Side-chain edits in a minibinder designed against UPF0311 protein E5331_02420

The target was UPF0311 protein E5331_02420, from Bacteroidales.

Target sequence: MLLLACIAARASEIDDTPKMQFIMELSVNIGSPLQVGDTGKGNRTIIPITGGTFSGPQIKGTVIPGGADYQLYDNTHKRNNLEAIYCIQTDDGEYILVRNIGIATDRYFFTSPVFEASSDGQYSWLNEGIYICRPSGFSDNTIRLKVWEVK

Starting sequence of the minibinder: GEISLADAREARAALARIRARTKNPLVLLALGFAEYGVGELIEADGEEERRRAAREAREAVRELVKKYEEHGDPDPEIRADIERLQRLILEQ

Computed backbone of the complex, before any changes:
């Protein structure tokens, strides 16, 4: 009984907060936004992605033009719903699909990218994690993003 | 200078007024980063976090001002709020 109580007390003191491991930073170039306007679901804006780069300890390369960030702004709740879909290419030539979905408000600005990498390639570990992304800046028509894996 | 909590809260209010009035999508994009940056500054806990949040808020407001100047809106209320942001965030 005392030993079990001591073990339970130590278990209750164990910090099980998830940890973050840095994966990459992206610099995503954008084109002129395409303003659709209010669609009845919110204010739709489509932001073309025209290129860019990314770099991290285990992966680096370029952002492939042709994707977009599909933003839907909810005026009632002052909340921007974000969905970017695009391709990146590693320096050694592998293609990876990115679908990055998230929320932006004046109190919260995070997204969670999902990656699809070739099962036979060097980056299949991207298929097996949960990722969080923090947009860290916007200047010169470039959005900077940092990505961590939840551990 | 440091940006006071009162000034950061006034900046948040100015950003909300600009959002209610502007339709320019590049200004709206820059506005989102400024809104979040000022929000982080208001919520910052500790000197290191506050300095980091202040740098990010200034960068975001600077880009917002740049986008406003490049794409302009004759609305005098938007201009007044942009000038207020410059004083509250960039000139401190």
């Amino acid at each position: 009984m005392l030993l079990l109580a001591c073990i339970a007390a130590r278990a209750s003191e164990i910090d099980d907060t998830p940890k973050m491991q840095f994966i990459m930073e992206l610099s995503v170039n954008i084109g002129s936004p395409l303003q659709v306007g209010d669609t009845g679901k919110g204010n739709r804006t489509i932001i073309p992605i025209t290129g860019g780069t990314f770099s991290g300890p285990q992966i680096k390369g370029t952002v492939i033009p042709g994707g977009a960030d599909y933003q839907l702004y909810d005026n009632t709740h002052k909340r921007n719903n974000l969905e970017a879909i695009y391709c990146i290419q590693t320096d050694d030539g592998e293609y990876i699909l990115v679908r990055n979905i998230g929320i932006a408000t004046d109190r919260y600005f995070f997204t969670s990218p999902v990656f699809e990498a070739s099962s036979d390639g060097q980056y299949s570990w991207l298929n097996e994690g949960i990722y969080i992304c923090r947009p860290s800046g916007f200047s010169d028509n470039t959005i900077r993003l940092k990505v961590w894996e939840v551990k | 200078g440091e940006i006071s909590l009162a000034d950061a809260r006034e900046a948040r209010a100015a950003l909300a007024r600009i959002r209610a009035r502007t339709k320019n999508p590049l200004v709206l994009l820059a506005l989102g980063f400024a809104e979040y940056g000022v929000g982080e500054l208001i919520e910052a806990d500790g000197e290191e976090e506050r300095r980091r949040a202040a740098r990010e808020a200034r960068e975001a407001v600077r880009e917002l001002v740049k986008k406003y100047e490049e794409h302009g809106d004759p609305d005098p209320e938007i201009r007044a709020d942009i000038e207020r942001l410059q004083r509250l965030i960039l000139e401190q």

All structures and binding effects described here were predicted by computation, and none is an experimental observation.

In the first round, F33H+E63R was predicted to weaken affinity greatly. In the parent sequence, F33 of helix 2 lay against the target's F109, P135, G137 and F138, while E63 of helix 3 touched its F138 and S139. The variant could not be placed reliably. A largely nonpolar contact had become more polar and a charge had been reversed, but the two effects could not be separated.

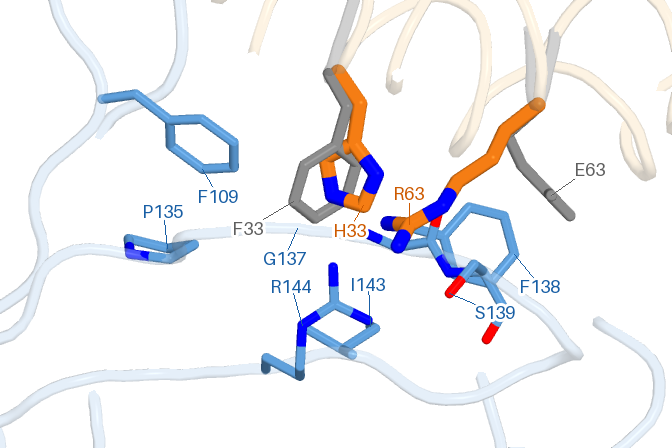
F33H+E63R laid onto the parent's pose near target F109, F138 and S139, with old side chains in gray, new ones in orange and target residues in blue. Dashes in these pictures mark polar contacts in a single prediction; the text counts only contacts that most of the models share.

Swapping in L29G gave a weaker predicted binder. L29, on helix 2, had rested on the target's I47 and F138, and glycine held neither. The binder's A30 and F33 also lost contacts, suggesting that leucine helped to seat this stretch of helix.

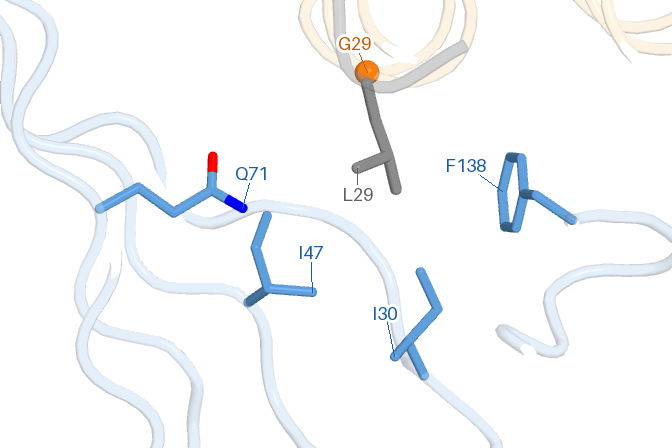
L29G near target I30, I47 and F138.

In the F33L variant, modelled recognition of the target was far poorer than in the parent sequence. Leucine still reached the target's F109, P135 and G137 but missed F138, and neighbouring contacts shifted. A broad, nonpolar ring probably covered this patch of strands better than a smaller side chain could.

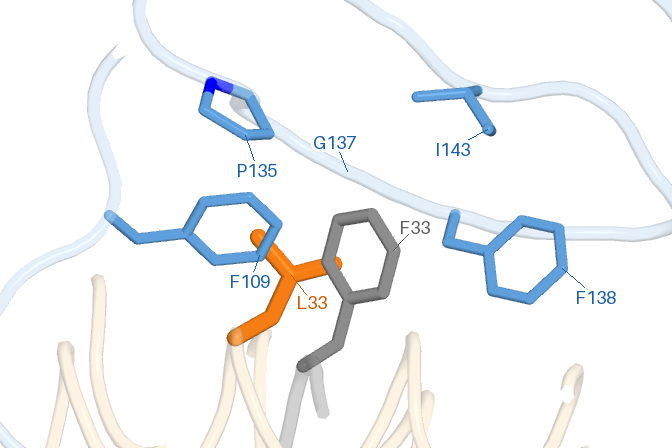
F33L near target F109, P135, G137 and F138.

The E59Y variant was predicted to bind less well and was dropped. On helix 3, E59 had formed a salt bridge with the target's R144. Tyrosine lay against that arginine and hydrogen-bonded to it and to S139, which apparently did not make up for losing the charge pair and the contact between binder L29 and target I47.

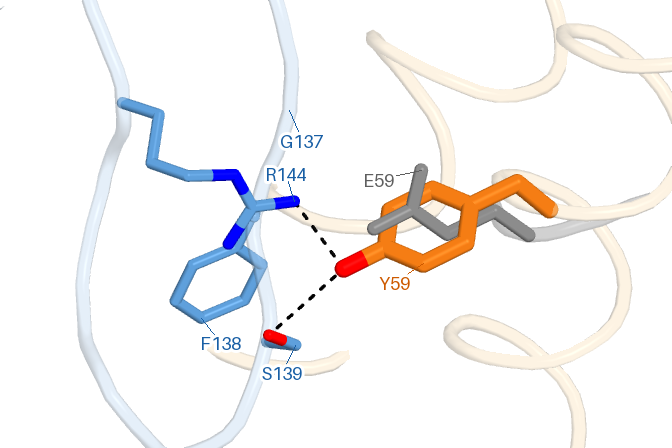
E59Y near target S139 and R144.

With G39F, the model looked like a much worse binder than the parent sequence. G39, on helix 2, had only grazed the target's loop residue D106, and the variant had no dependable pose. There may have been no room for a ring there.

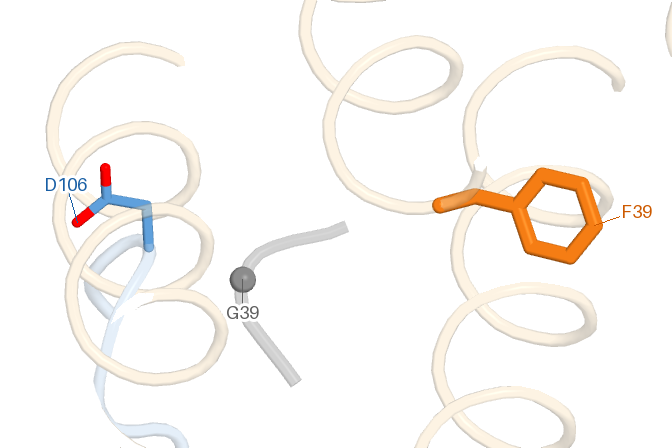
G39F laid onto the parent's pose beside target D106.

L29Y+Y36I sharply lowered the predicted affinity. On helix 2, Y29 kept the target's I47 and F138 and added I30, while I36 touched R107, Y108 and F109 as tyrosine had. Elsewhere, binder R19 left target Y73, and binder E56 lost its salt bridge to target R134. The new shapes may have shifted the binder, though neither edit could be singled out.

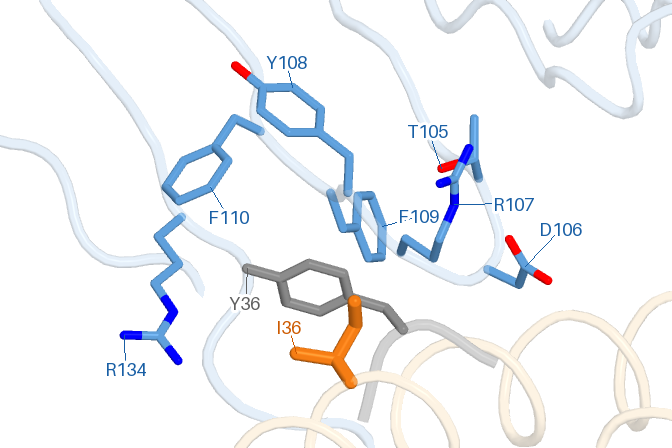
Y36I near target R107, Y108, F109 and R134.

Introducing R19M left the binder weaker in the prediction. R19 had reached from helix 1 to the target's Y73, whereas methionine found no lasting partner. Arginine's length and flat, charged tip suit an aromatic ring, which could explain the difference.

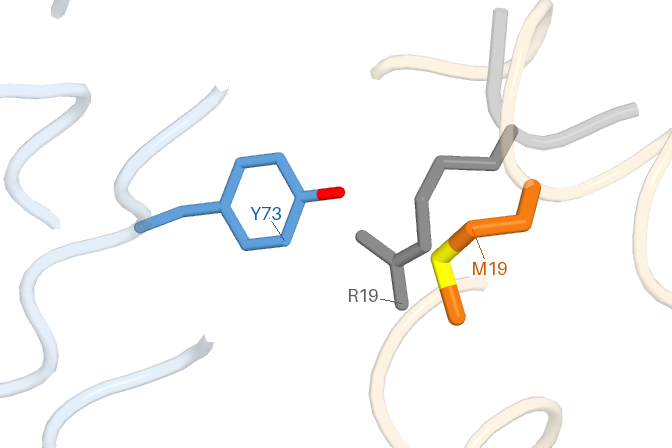
R19M near target Y73.

For E63L, predicted recognition fell far below that of the parent sequence. Glutamate had sat against the target's F138 and S139, and with leucine no credible binding pose emerged. Together with the first round, this suggested a need for glutamate here, although its contacts did not reveal why.

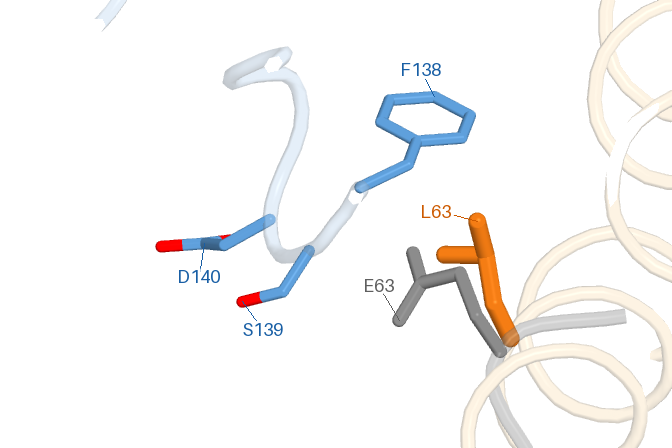
E63L near target F138, S139 and D140.

The P25I variant bound the target worse in the model and was set aside. Isoleucine kept the proline's contact with target P33 and added Q35, but the binder's L29 came off target I47. Proline, which suits the start of a helix, may have helped to position helix 2.

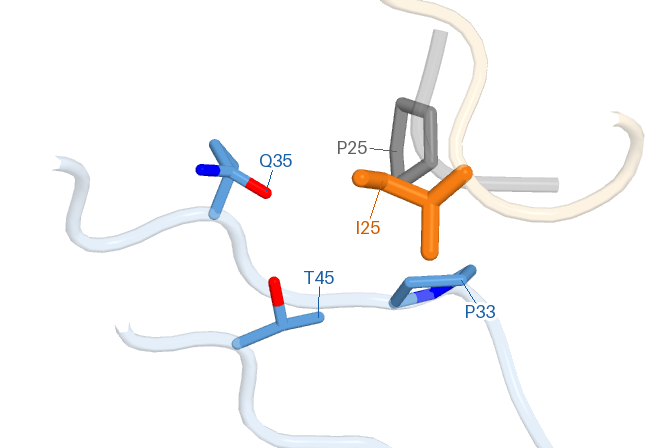
P25I near target P33, Q35 and T45.

Y36F+E40R looked like a better binder in the prediction and became the parent sequence. F36 lay on the target's R107, Y108 and F109 just as tyrosine had. One turn along helix 2, R40 replaced a salt bridge to the target's R134 with a pairing of like charges, normally unfavourable. The contacts therefore did not explain the gain, and this round alone could not assign it to either edit.

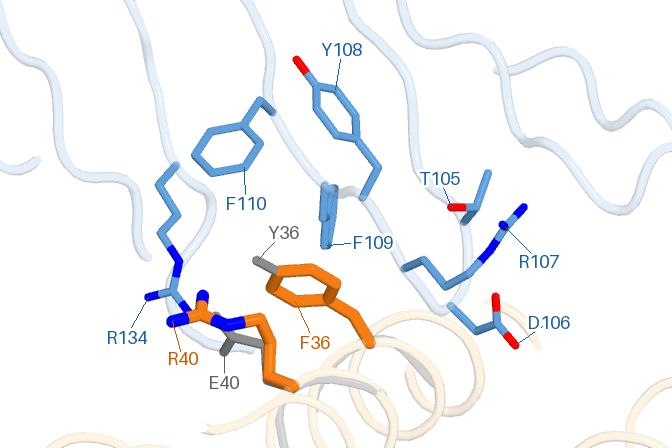
Y36F+E40R near target R107, Y108, F109 and R134.

A30S reduced the computed affinity. Both alanine and serine touched the target's F138 from helix 2, but the salt bridge from binder E56 to target R134 disappeared. A hydroxyl was probably a poorer neighbour for the ring than a methyl group, and serine also favours helices less.

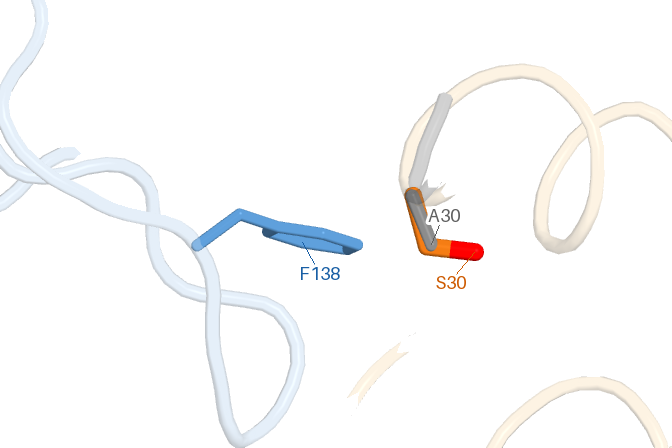
A30S beside target F138.

Swapping in I42A produced a stronger predicted binder, and the edit was carried forward. Neither side chain at this helix 2 position held a steady contact with the target, so the effect was presumably indirect. The binder's R12 gained a salt bridge to target D106, and its F36 and E43 settled against target R134 and R107 respectively, although the bridge from binder E59 to target R144 was lost.

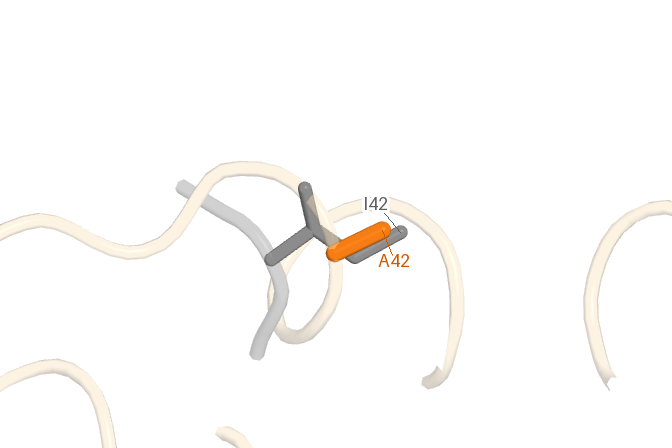
I42A, with no target residue close enough to be drawn.

In the G32M variant, modelled recognition improved over the parent sequence, and this edit too was retained. Glycine had made no lasting contact, whereas methionine extended from helix 2 to the target's N80, L82, A104 and F109. The binder's F33 also gained target I143. The flexible, nonpolar chain seemed to fill unused space over the strands, and it may have steadied the helix as well.

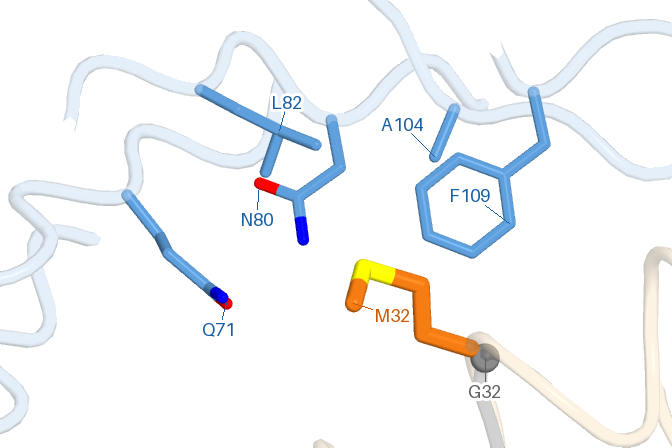
G32M near target N80, L82, A104 and F109.

K23T+K67L brought no clear predicted gain or loss, and the parent sequence stood. In a binder loop, K23 had made a backbone hydrogen bond to the target's Q35, which threonine only brushed. On helix 3, L67 kept the lysine's contact with target F138 but not its hydrogen bond to N141. Those bonds were either dispensable or offset by other changes, such as a new one from binder E63 to the backbone of target D140.

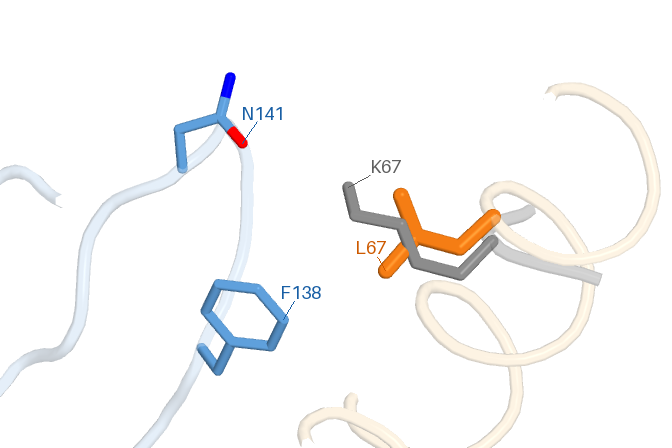
K67L near target F138 and N141.

The L29R variant looked, by prediction, like a far worse binder. Arginine kept the target's F138, reached I30 and P33, and hydrogen-bonded to N141 and the backbone of G31, but it gave up I47 and I143. The binder's A30 and M32 also lost target F138 and L82 respectively. As the glycine and tyrosine variants had hinted, this site appeared to prefer a medium-sized aliphatic group.

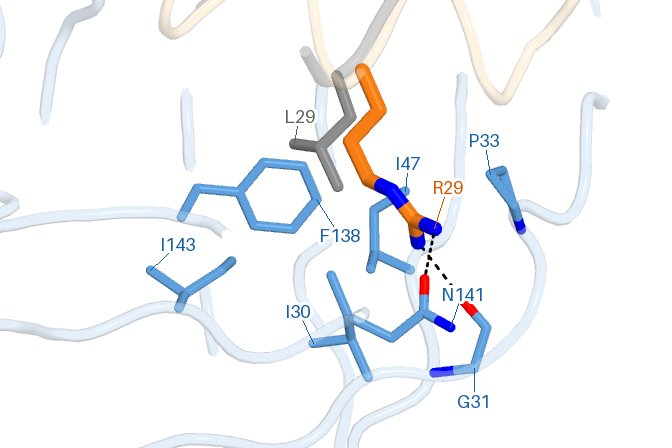
L29R near target I30, G31, I47, F138, N141 and I143.

F36Y left the predicted affinity essentially unchanged and was not adopted. Either ring touched the target's R107, Y108, F109 and R134, so the hydroxyl seemed to matter little. This pointed to E40R as the likelier source of the gain from Y36F+E40R, although the surrounding sequence had since changed.

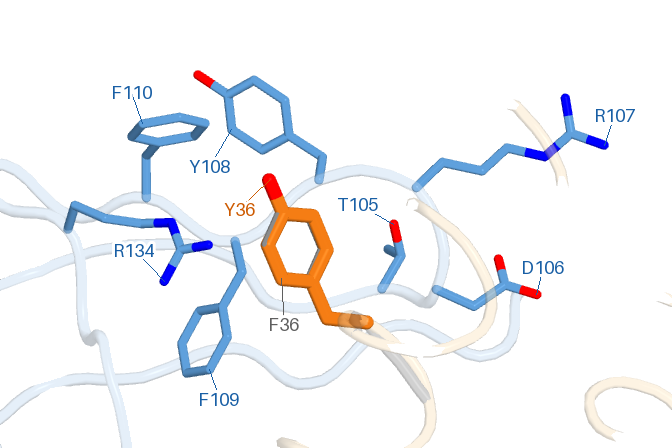
F36Y near target R107, Y108, F109 and R134.

Substituting F36L made the binder much weaker in the model. Leucine held the target's Y108 and F109 but lost R107 and R134, and the binder's M32 and E43 also packed less extensively. An aromatic face, which can lie against arginine side chains, was probably needed, consistent with the earlier variant containing Y36I.

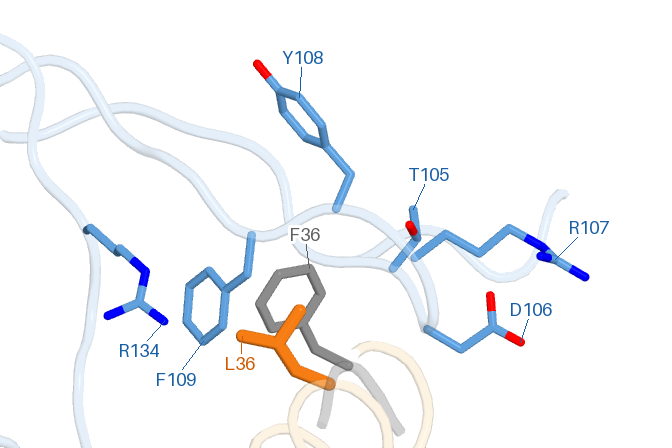
F36L near target R107, Y108, F109 and R134.

The best design overall combined G32M+Y36F+E40R+I42A. It was predicted to bind far better than the starting design, and its interface was modelled with confidence.

Final sequence: GEISLADAREARAALARIRARTKNPLVLLALMFAEFGVGRLAEADGEEERRRAAREAREAVRELVKKYEEHGDPDPEIRADIERLQRLILEQ

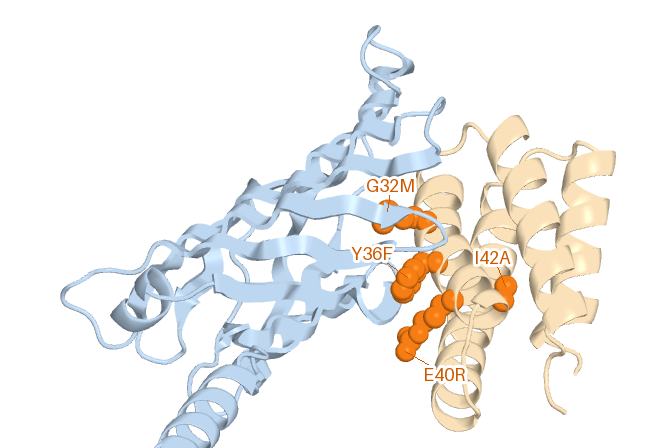
The final complex, with the target in pale blue, the binder in pale orange and the side chains that differ from the start as orange spheres.

Taken together, the predictions favoured a binder that laid the nonpolar face of helix 2 across the target's strands. They preferred leucine at binder position 29 against target I47, F138 and I143, alanine at 30 beside F138, methionine at 32 over L82, A104 and F109, and phenylalanine at 33 spanning F109 and F138. Position 36 accepted phenylalanine or tyrosine against target R107, Y108, F109 and R134. Around this core, the models favoured keeping the binder's R19, P25 and E63, with small residues at 39 and 42 and, less certainly, arginine at 40. Salt bridges to target D106, R107, R134 and D140 lined the final interface.

The predictions disfavoured replacing the rings at binder positions 33 and 36 with leucine, placing glycine or arginine at 29, serine at 30 or tyrosine at 59, and adding bulk at 39. New hydrogen bonds did not rescue the variants at 29 and 59 that disturbed the nonpolar packing.